The starting design was a 119-residue nanobody (VHH) that had no well-defined position on its target, the UPF0435 protein GTNG_0390 from Geobacillus thermodenitrificans. All structures and effects on binding described here are computed estimates, presumably reasonable but never measured.

Target sequence: MDLSKRSAENVEYMIEQLKQKLKVMNFDALKPSHFSEEWYDELKDIYEMVMKRETFSPSEMQAIVEELGNLRKK

Starting nanobody: QLQLQESGPGLVKPSETLSLTCTVSGGSERNSAHLDGWIRQPPGKGLEWIGHITGRGNTFYEPSLENRVTISVDTSKNQFSLKLSSVTAADTAVYYCAREFIRKGEEHRGQGTLVTVSS

In silico complex, binder last:
């Protein structure tokens, strides 16, 4: 997957990968339809950060969820 | 340029409360999610994490300190604070405030302020 290309397919891919790694489905489901290409570069930044790290503290996880919420469609 | 600056008394008497404020200025990522926190370095020792506060107000503290520590945020002043109660000489340290922006994993740390606990 070439994430340097802005596309709806790449947004869906990043959201699905984030869902699998973070296992945050218990409260609010991450759904690709809630995200657009408007904040693509910001979404890619957090995707890359999350995929580089092995584990997250509770405070880091909360901050990640908050940042993803800031990137949703309004 | 994001800048963090610690302020507060440099001398605190034993059994009293250490109180510090961190003022955050500058920076282009004010709306990004972040963790605001405090660390300290006692003389001749390594850095010790004290705790964090999230943008939603949830706090996480070092277990050995959690019954004495309070971290709070004043978003209207772009400040966050540390209160450490019932201090002893063991709490003498250089105290640093820090902000970590989670999206890029970047930490910004103040220059540090020495707090001495002494009669």
């Amino acid at each position: 997957m070439d994430l340097s290309k802005r596309s709806a397919e790449n947004v869906e891919y990043m959201i699905e990968q984030l869902k699998q790694k973070l296992k945050v489905m218990n409260f609010d489901a991450l759904k690709p339809s809630h995200f657009s290409e408007e904040w693509y570069d910001e979404l890619k930044d957090i995707y890359e950060m999350v995929m580089k790290r092995e584990t997250f503290s509770p405070s880091e996880m909360q901050a990640i969820v908050e940042e993803l919420g800031n990137l949703r469609k309004k | 340029q994001l800048q963090l600056q610690e302020s507060g008394p440099g001398l605190v008497k034993p059994s009293e409360t250490l109180s510090l404020t961190c003022t955050v200025s500058g920076g282009s990522e004010r709306n990004s999610a972040h963790l605001d926190g405090w660390i300290r370095q006692p003389p001749g020792k390594g850095l010790e994490w004290i705790g964090h506060i999230t943008g939603r107000g949830n706090t996480f503290y070092e277990p050995s300190l959690e019954n004495r520590v309070t971290i709070s945020v004043d978003t209207s002043k772009n400040q966050f604070s540390l209160k450490l109660s019932s201090v002893t000489a063991a709490d003498t340290a250089v105290y640093y405030c820090a902000r970590e922006f989670i999206r890029k994993g970047e930490e910004h740390r103040g220059q540090g302020t020495l707090v001495t606990v002494s009669s």

Residues are numbered sequentially along each chain, not by an antibody scheme.

## Mutant 1: A33→Y + F60→M

This mutant enlarged the binder's A33 in CDR1 and replaced the aromatic F60 in CDR2 with flexible methionine. Neither original residue had reliable contacts. With both mutations made, the nanobody was predicted to bind just as poorly. Its placement remained uncertain, and the starting design stayed the running best.

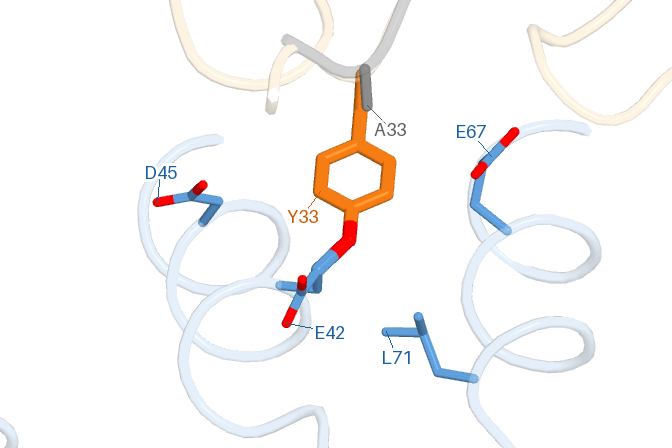
A33→Y near target E42, D45, E67 and L71, with the old binder laid onto the new pose, the old side chain gray, the new one orange and target residues blue. Each close-up shows one of several predicted models, with close polar atoms joined by dashes; the discussion ignores those that don't recur across predictions.

## Mutant 2: S32→N

One mutation was made in CDR1, S32→N, exchanging a hydroxyl with no assignable partner for an amide. The predicted outcome for binding was no change. There was still no dependable pose to interpret, and serine was retained.

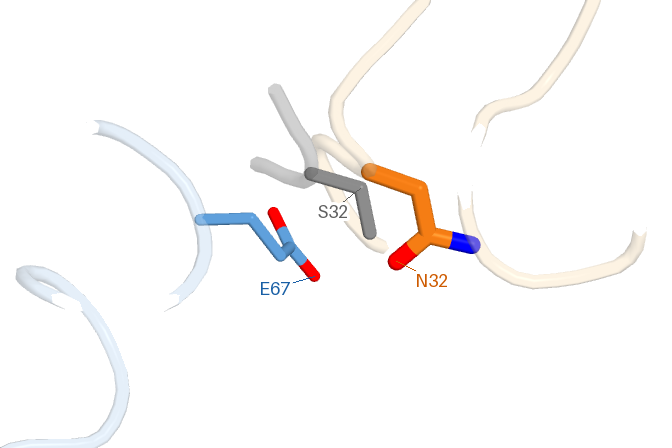
S32→N shown with target E67.

## Mutant 3: I102→H

In CDR3, I102→H put a polar ring in place of a branched hydrocarbon whose contacts were unknown. The mutation appeared inconsequential for predicted binding. The nanobody again failed to settle on a site, so the result said little about what this position needed. The running best was unchanged.

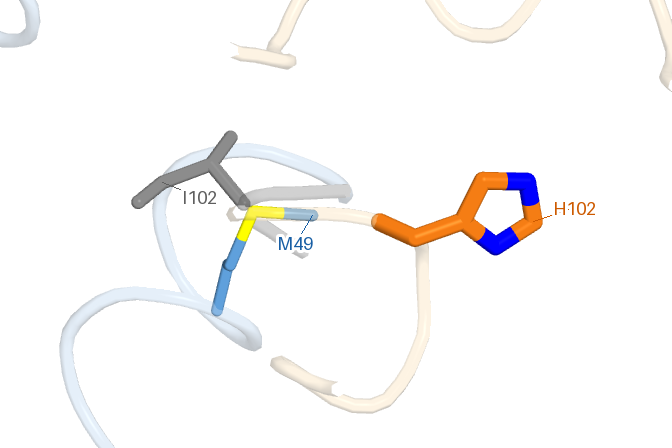
I102→H near target M49, with the old binder superimposed on the new pose.

## Mutant 4: R103→Y

R103→Y replaced a charged CDR3 residue, also without defined contacts, with an aromatic one. With this mutation made, the nanobody was predicted to bind better, and it became the running best.

A credible pose emerged, in which Y103 lay against target M49, V50, I64 and E67 and hydrogen-bonded to E67. Tyrosine probably suited this helical surface because its ring could cover the nonpolar side chains while its hydroxyl offered a polar partner at their edge.

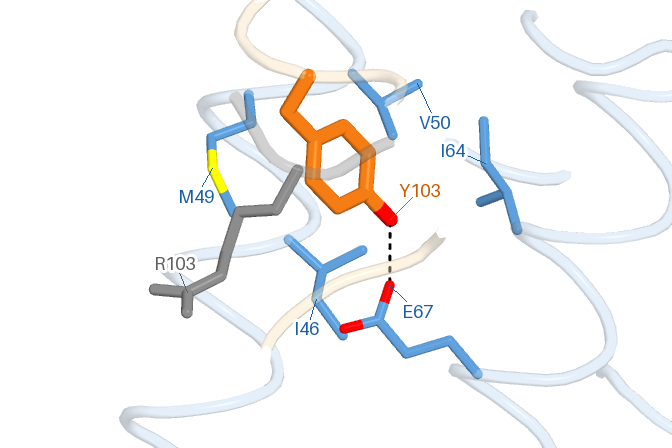
R103→Y among target I46, M49, V50, I64 and E67, with the old binder laid onto the new pose.

## Mutant 5: R56→G

The next mutation was R56→G in CDR2. The arginine had rested against target E66, made a backbone hydrogen bond to it, and hydrogen-bonded to target N70. The computed outcome for binding was an improvement, and G56 was carried forward with Y103.

Glycine kept only the backbone bond. Elsewhere, binder A33 met target A63 and binder H52 met target S59, while binder L35 and F60 left target A63 and Q62, respectively. Removing the long side chain may have let the loops seat more comfortably, outweighing the lost interactions.

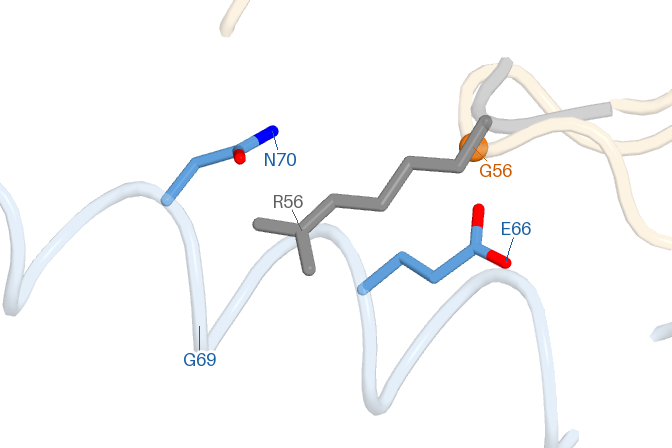
R56→G beside target E66, G69 and N70.

## Mutant 6: A33→L

A33→L added bulk where the binder's alanine already touched target A63, I64 and E67. The mutation appeared detrimental to predicted binding and was dropped.

Leucine reached the same residues, but the interface shifted around it. Binder Y103 left target V50 and I64 for D45, binder I102 traded target F56 for M49, and binder F60 regained target Q62. The larger side chain likely pushed CDR3 off part of its hydrophobic seat.

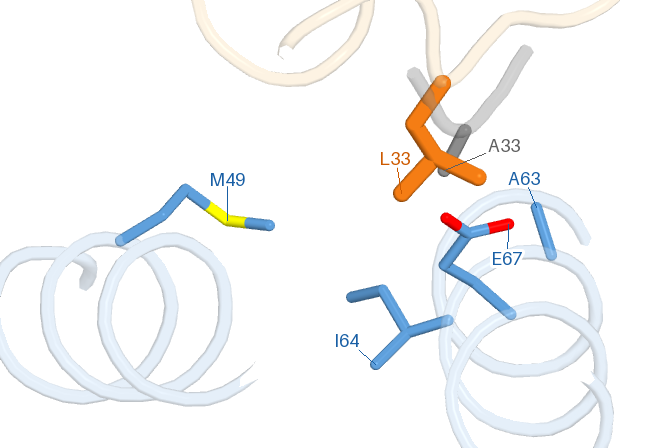
A33→L with target M49, A63, I64 and E67.

## Mutant 7: S32→K

The binder's S32 only grazed target E67, and S32→K gave it a long, positively charged side chain. With lysine in place, the nanobody was expected to bind about equally well, so the running best stood.

K32 formed a salt bridge with target D45, while binder R30 formed one with E67 and touched E42. However, binder A33 lost target E67, Y103 lost target V50, and I102 moved from target F56 to M49. The new charge pairs may merely have offset the disturbed packing.

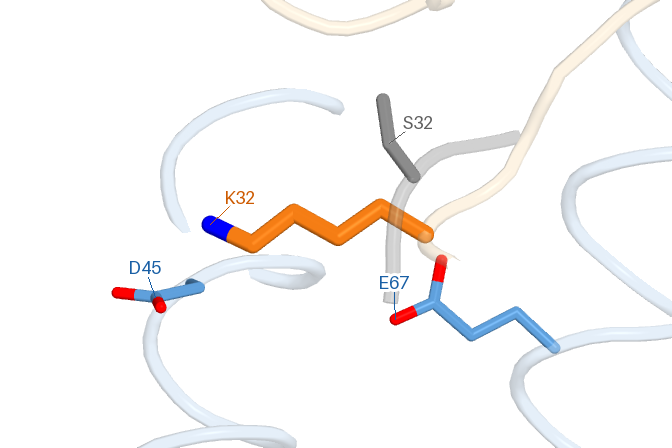
S32→K with target D45 and E67.

## Mutant 8: I102→V + G105→D

Two mutations were made in CDR3: I102→V + G105→D. I102 had contacted target F56 and E60 and made a backbone hydrogen bond to R53, whereas G105 had no consistent partner. The predicted outcome for binding was a slight improvement, and both mutations entered the running best.

V102 preserved those interactions and added target I64, while D105 found no steady contact. The smaller valine may have fitted more neatly, but the gain could not be assigned to either mutation alone.

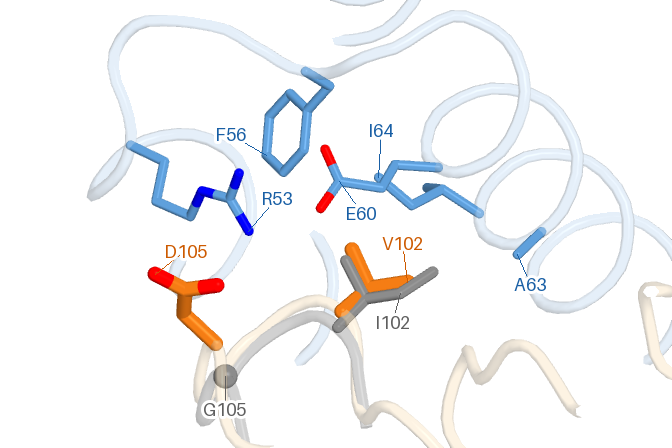
I102→V + G105→D with target R53, F56, E60, A63 and I64.

## Mutant 9: Y103→H

Y103→H placed a smaller, more polar ring where tyrosine had covered target M49, V50 and I64 and hydrogen-bonded to E67. The mutation appeared severely detrimental to modelled binding, and tyrosine stayed.

The nanobody no longer had a reliable pose. An aromatic ring alone was apparently insufficient, perhaps because histidine lacked tyrosine's reach and nonpolar surface.

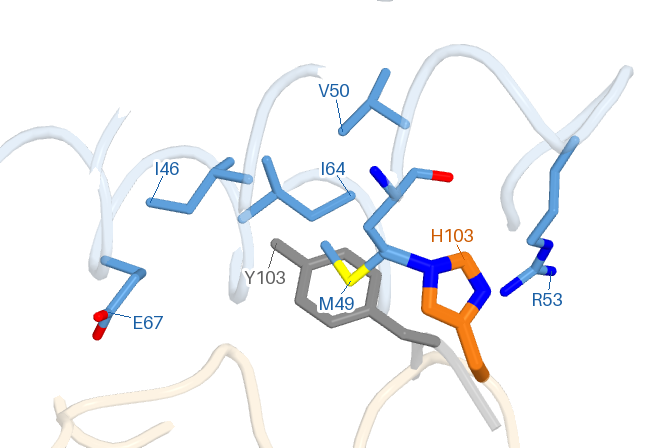
Y103→H among target I46, M49, V50, R53, I64 and E67.

## Mutant 10: S32→G + Y103→R

This mutant removed the serine side chain that brushed target E67 and restored arginine where Y103 met target M49, V50, I64 and E67. With both mutations made, the nanobody was predicted to bind far worse, and neither was kept.

R103 formed salt bridges with target D45 and E67 and lay against I46 and M49, but not V50 or I64. Binder G32 and A33 gained backbone hydrogen bonds to target E67, while binder L35 lost target E60 and V102 lost target F56. The extra polar interactions seemingly could not replace the lost packing. This agreed with mutant 4, although G32 may also have contributed.

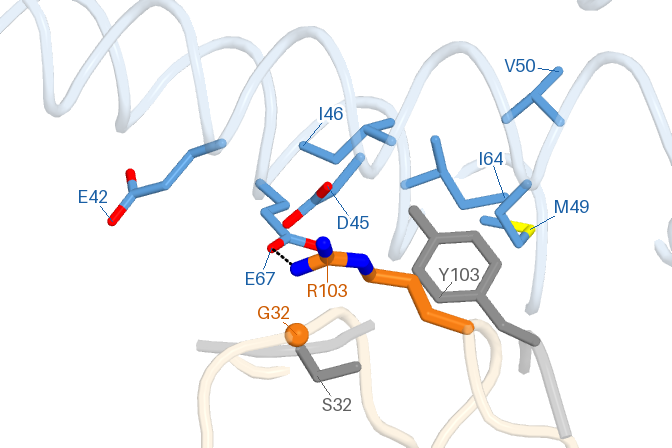
S32→G + Y103→R with target residues including D45, I46, M49, V50, I64 and E67.

## Mutant 11: F60→I + V102→F

The binder received F60→I + V102→F, removing a ring that lay on target P58 and S59 and adding one where valine met target R53, F56, E60 and I64. The computed outcome for binding was a steep decline, and the pair was discarded.

No trustworthy pose remained, so contacts could not explain the result. Crowding at position 102 and lost ring packing at position 60 were both plausible.

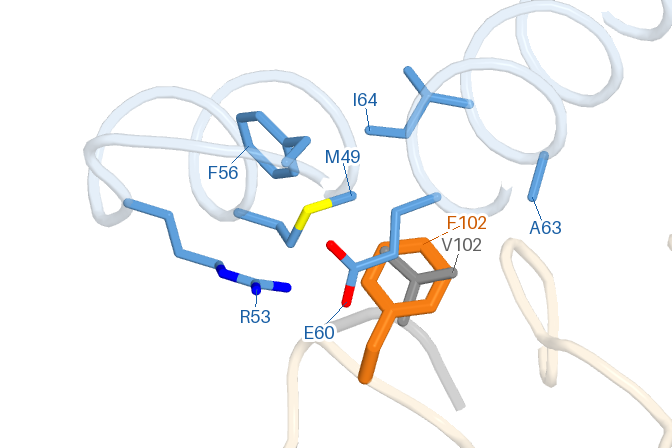
V102→F with target M49, R53, F56, E60, A63 and I64.

## Mutant 12: A33→L

A33→L was tried again, now alongside V102 and D105, with the alanine touching target A63 and I64. It appeared strongly detrimental to predicted binding, and alanine was retained.

Leucine contacted target M49, I64 and E67. Binder R30 gained a salt bridge to target D45 and N31 a hydrogen bond to target E67, while binder E100 moved away from the like-charged target E60. Yet binder L35 lost target E60, and Y103 again lost target V50. Both leucine mutants thus suggested that bulk here dislodged the neighboring tyrosine.

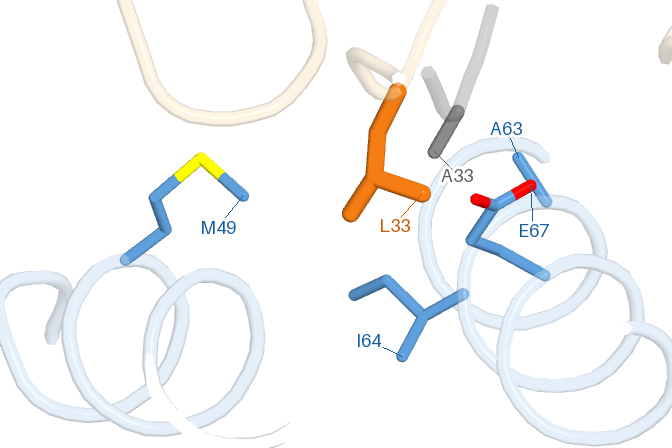
A33→L beside target M49, A63, I64 and E67.

## Mutant 13: H34→Y

H34→Y enlarged a CDR1 residue that made only glancing contact with target A63. With this mutation made, the nanobody was expected to bind worse, and the running best was unchanged.

Tyrosine touched A63 just as lightly, while binder R30 gained a salt bridge and N31 a hydrogen bond to target E42. These contacts did not explain the decline.

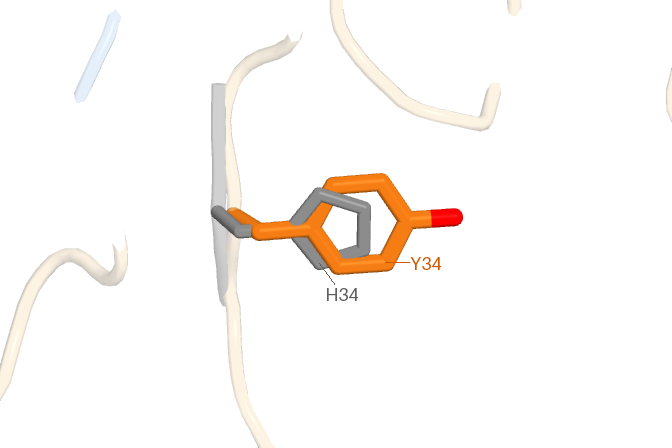
H34→Y, with no target residue close enough to be drawn.

## Mutant 14: S32→K + V102→E

Two charges were introduced: S32→K + V102→E. The serine had skimmed target E67, and the valine had nestled against target F56, E60 and I64 with a backbone bond to R53. The predicted outcome for binding was a large decline, and neither mutation was kept.

The pose became uncertain. Because S32→K alone had been roughly neutral in an earlier background, suspicion fell on E102, which would have put a negative charge beside target E60 and its nonpolar neighbors.

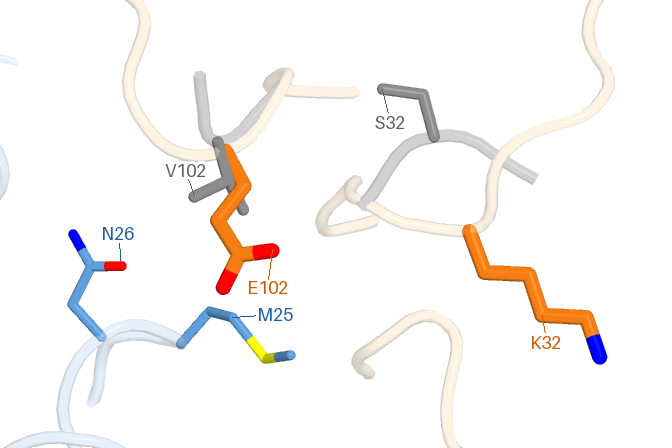
S32→K + V102→E with target M25 and N26, the old binder laid onto the new pose.

## The best design and what the target favored

Mutant 8 was the best overall, carrying R56→G + I102→V + R103→Y + G105→D. It was predicted to bind far better than the start, with moderate confidence in its interface.

Final nanobody: QLQLQESGPGLVKPSETLSLTCTVSGGSERNSAHLDGWIRQPPGKGLEWIGHITGGGNTFYEPSLENRVTISVDTSKNQFSLKLSSVTAADTAVYYCAREFVYKDEEHRGQGTLVTVSS

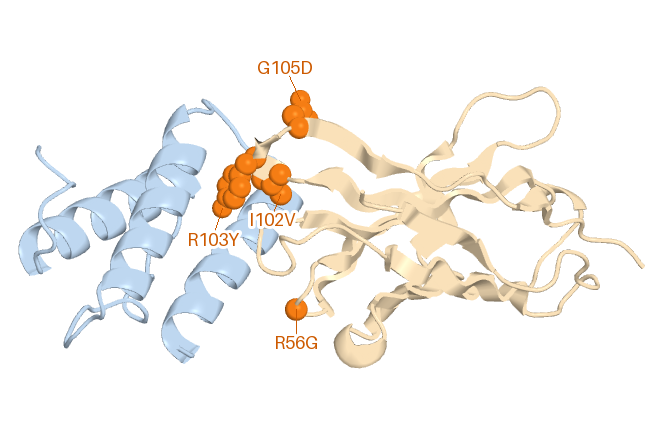
The final complex, with the target pale blue, the binder pale orange and side chains that differ from the start as orange spheres.

In CDR3, the predictions favored tyrosine at position 103, covering target M49, V50 and I64 and hydrogen-bonding to E67. Beside it, they favored a modest branched hydrophobic residue at 102, against target F56, E60 and I64 and backbone-bonded to R53. In CDR1, small A33 fitted against target A63 and I64, with binder L35 on target S59 and E60.

CDR2 completed the interface. Glycine was preferred to arginine at 56 and joined binder T54 and N58 in hydrogen-bonding to target E66, while binder H52 engaged target S59 and F60 covered target P58 and S59. Of these, only position 56 was tested alone, and the possible repulsion between binder E100 and target E60 was never tested directly.

The predictions argued against leucine at 33, tyrosine at 34, histidine or arginine at 103 and, on the evidence of paired mutations, bulky or acidic residues at 102. Above all, they favored keeping CDR3 seated on the hydrophobic patch, since added salt bridges brought no predicted gain when that packing slipped.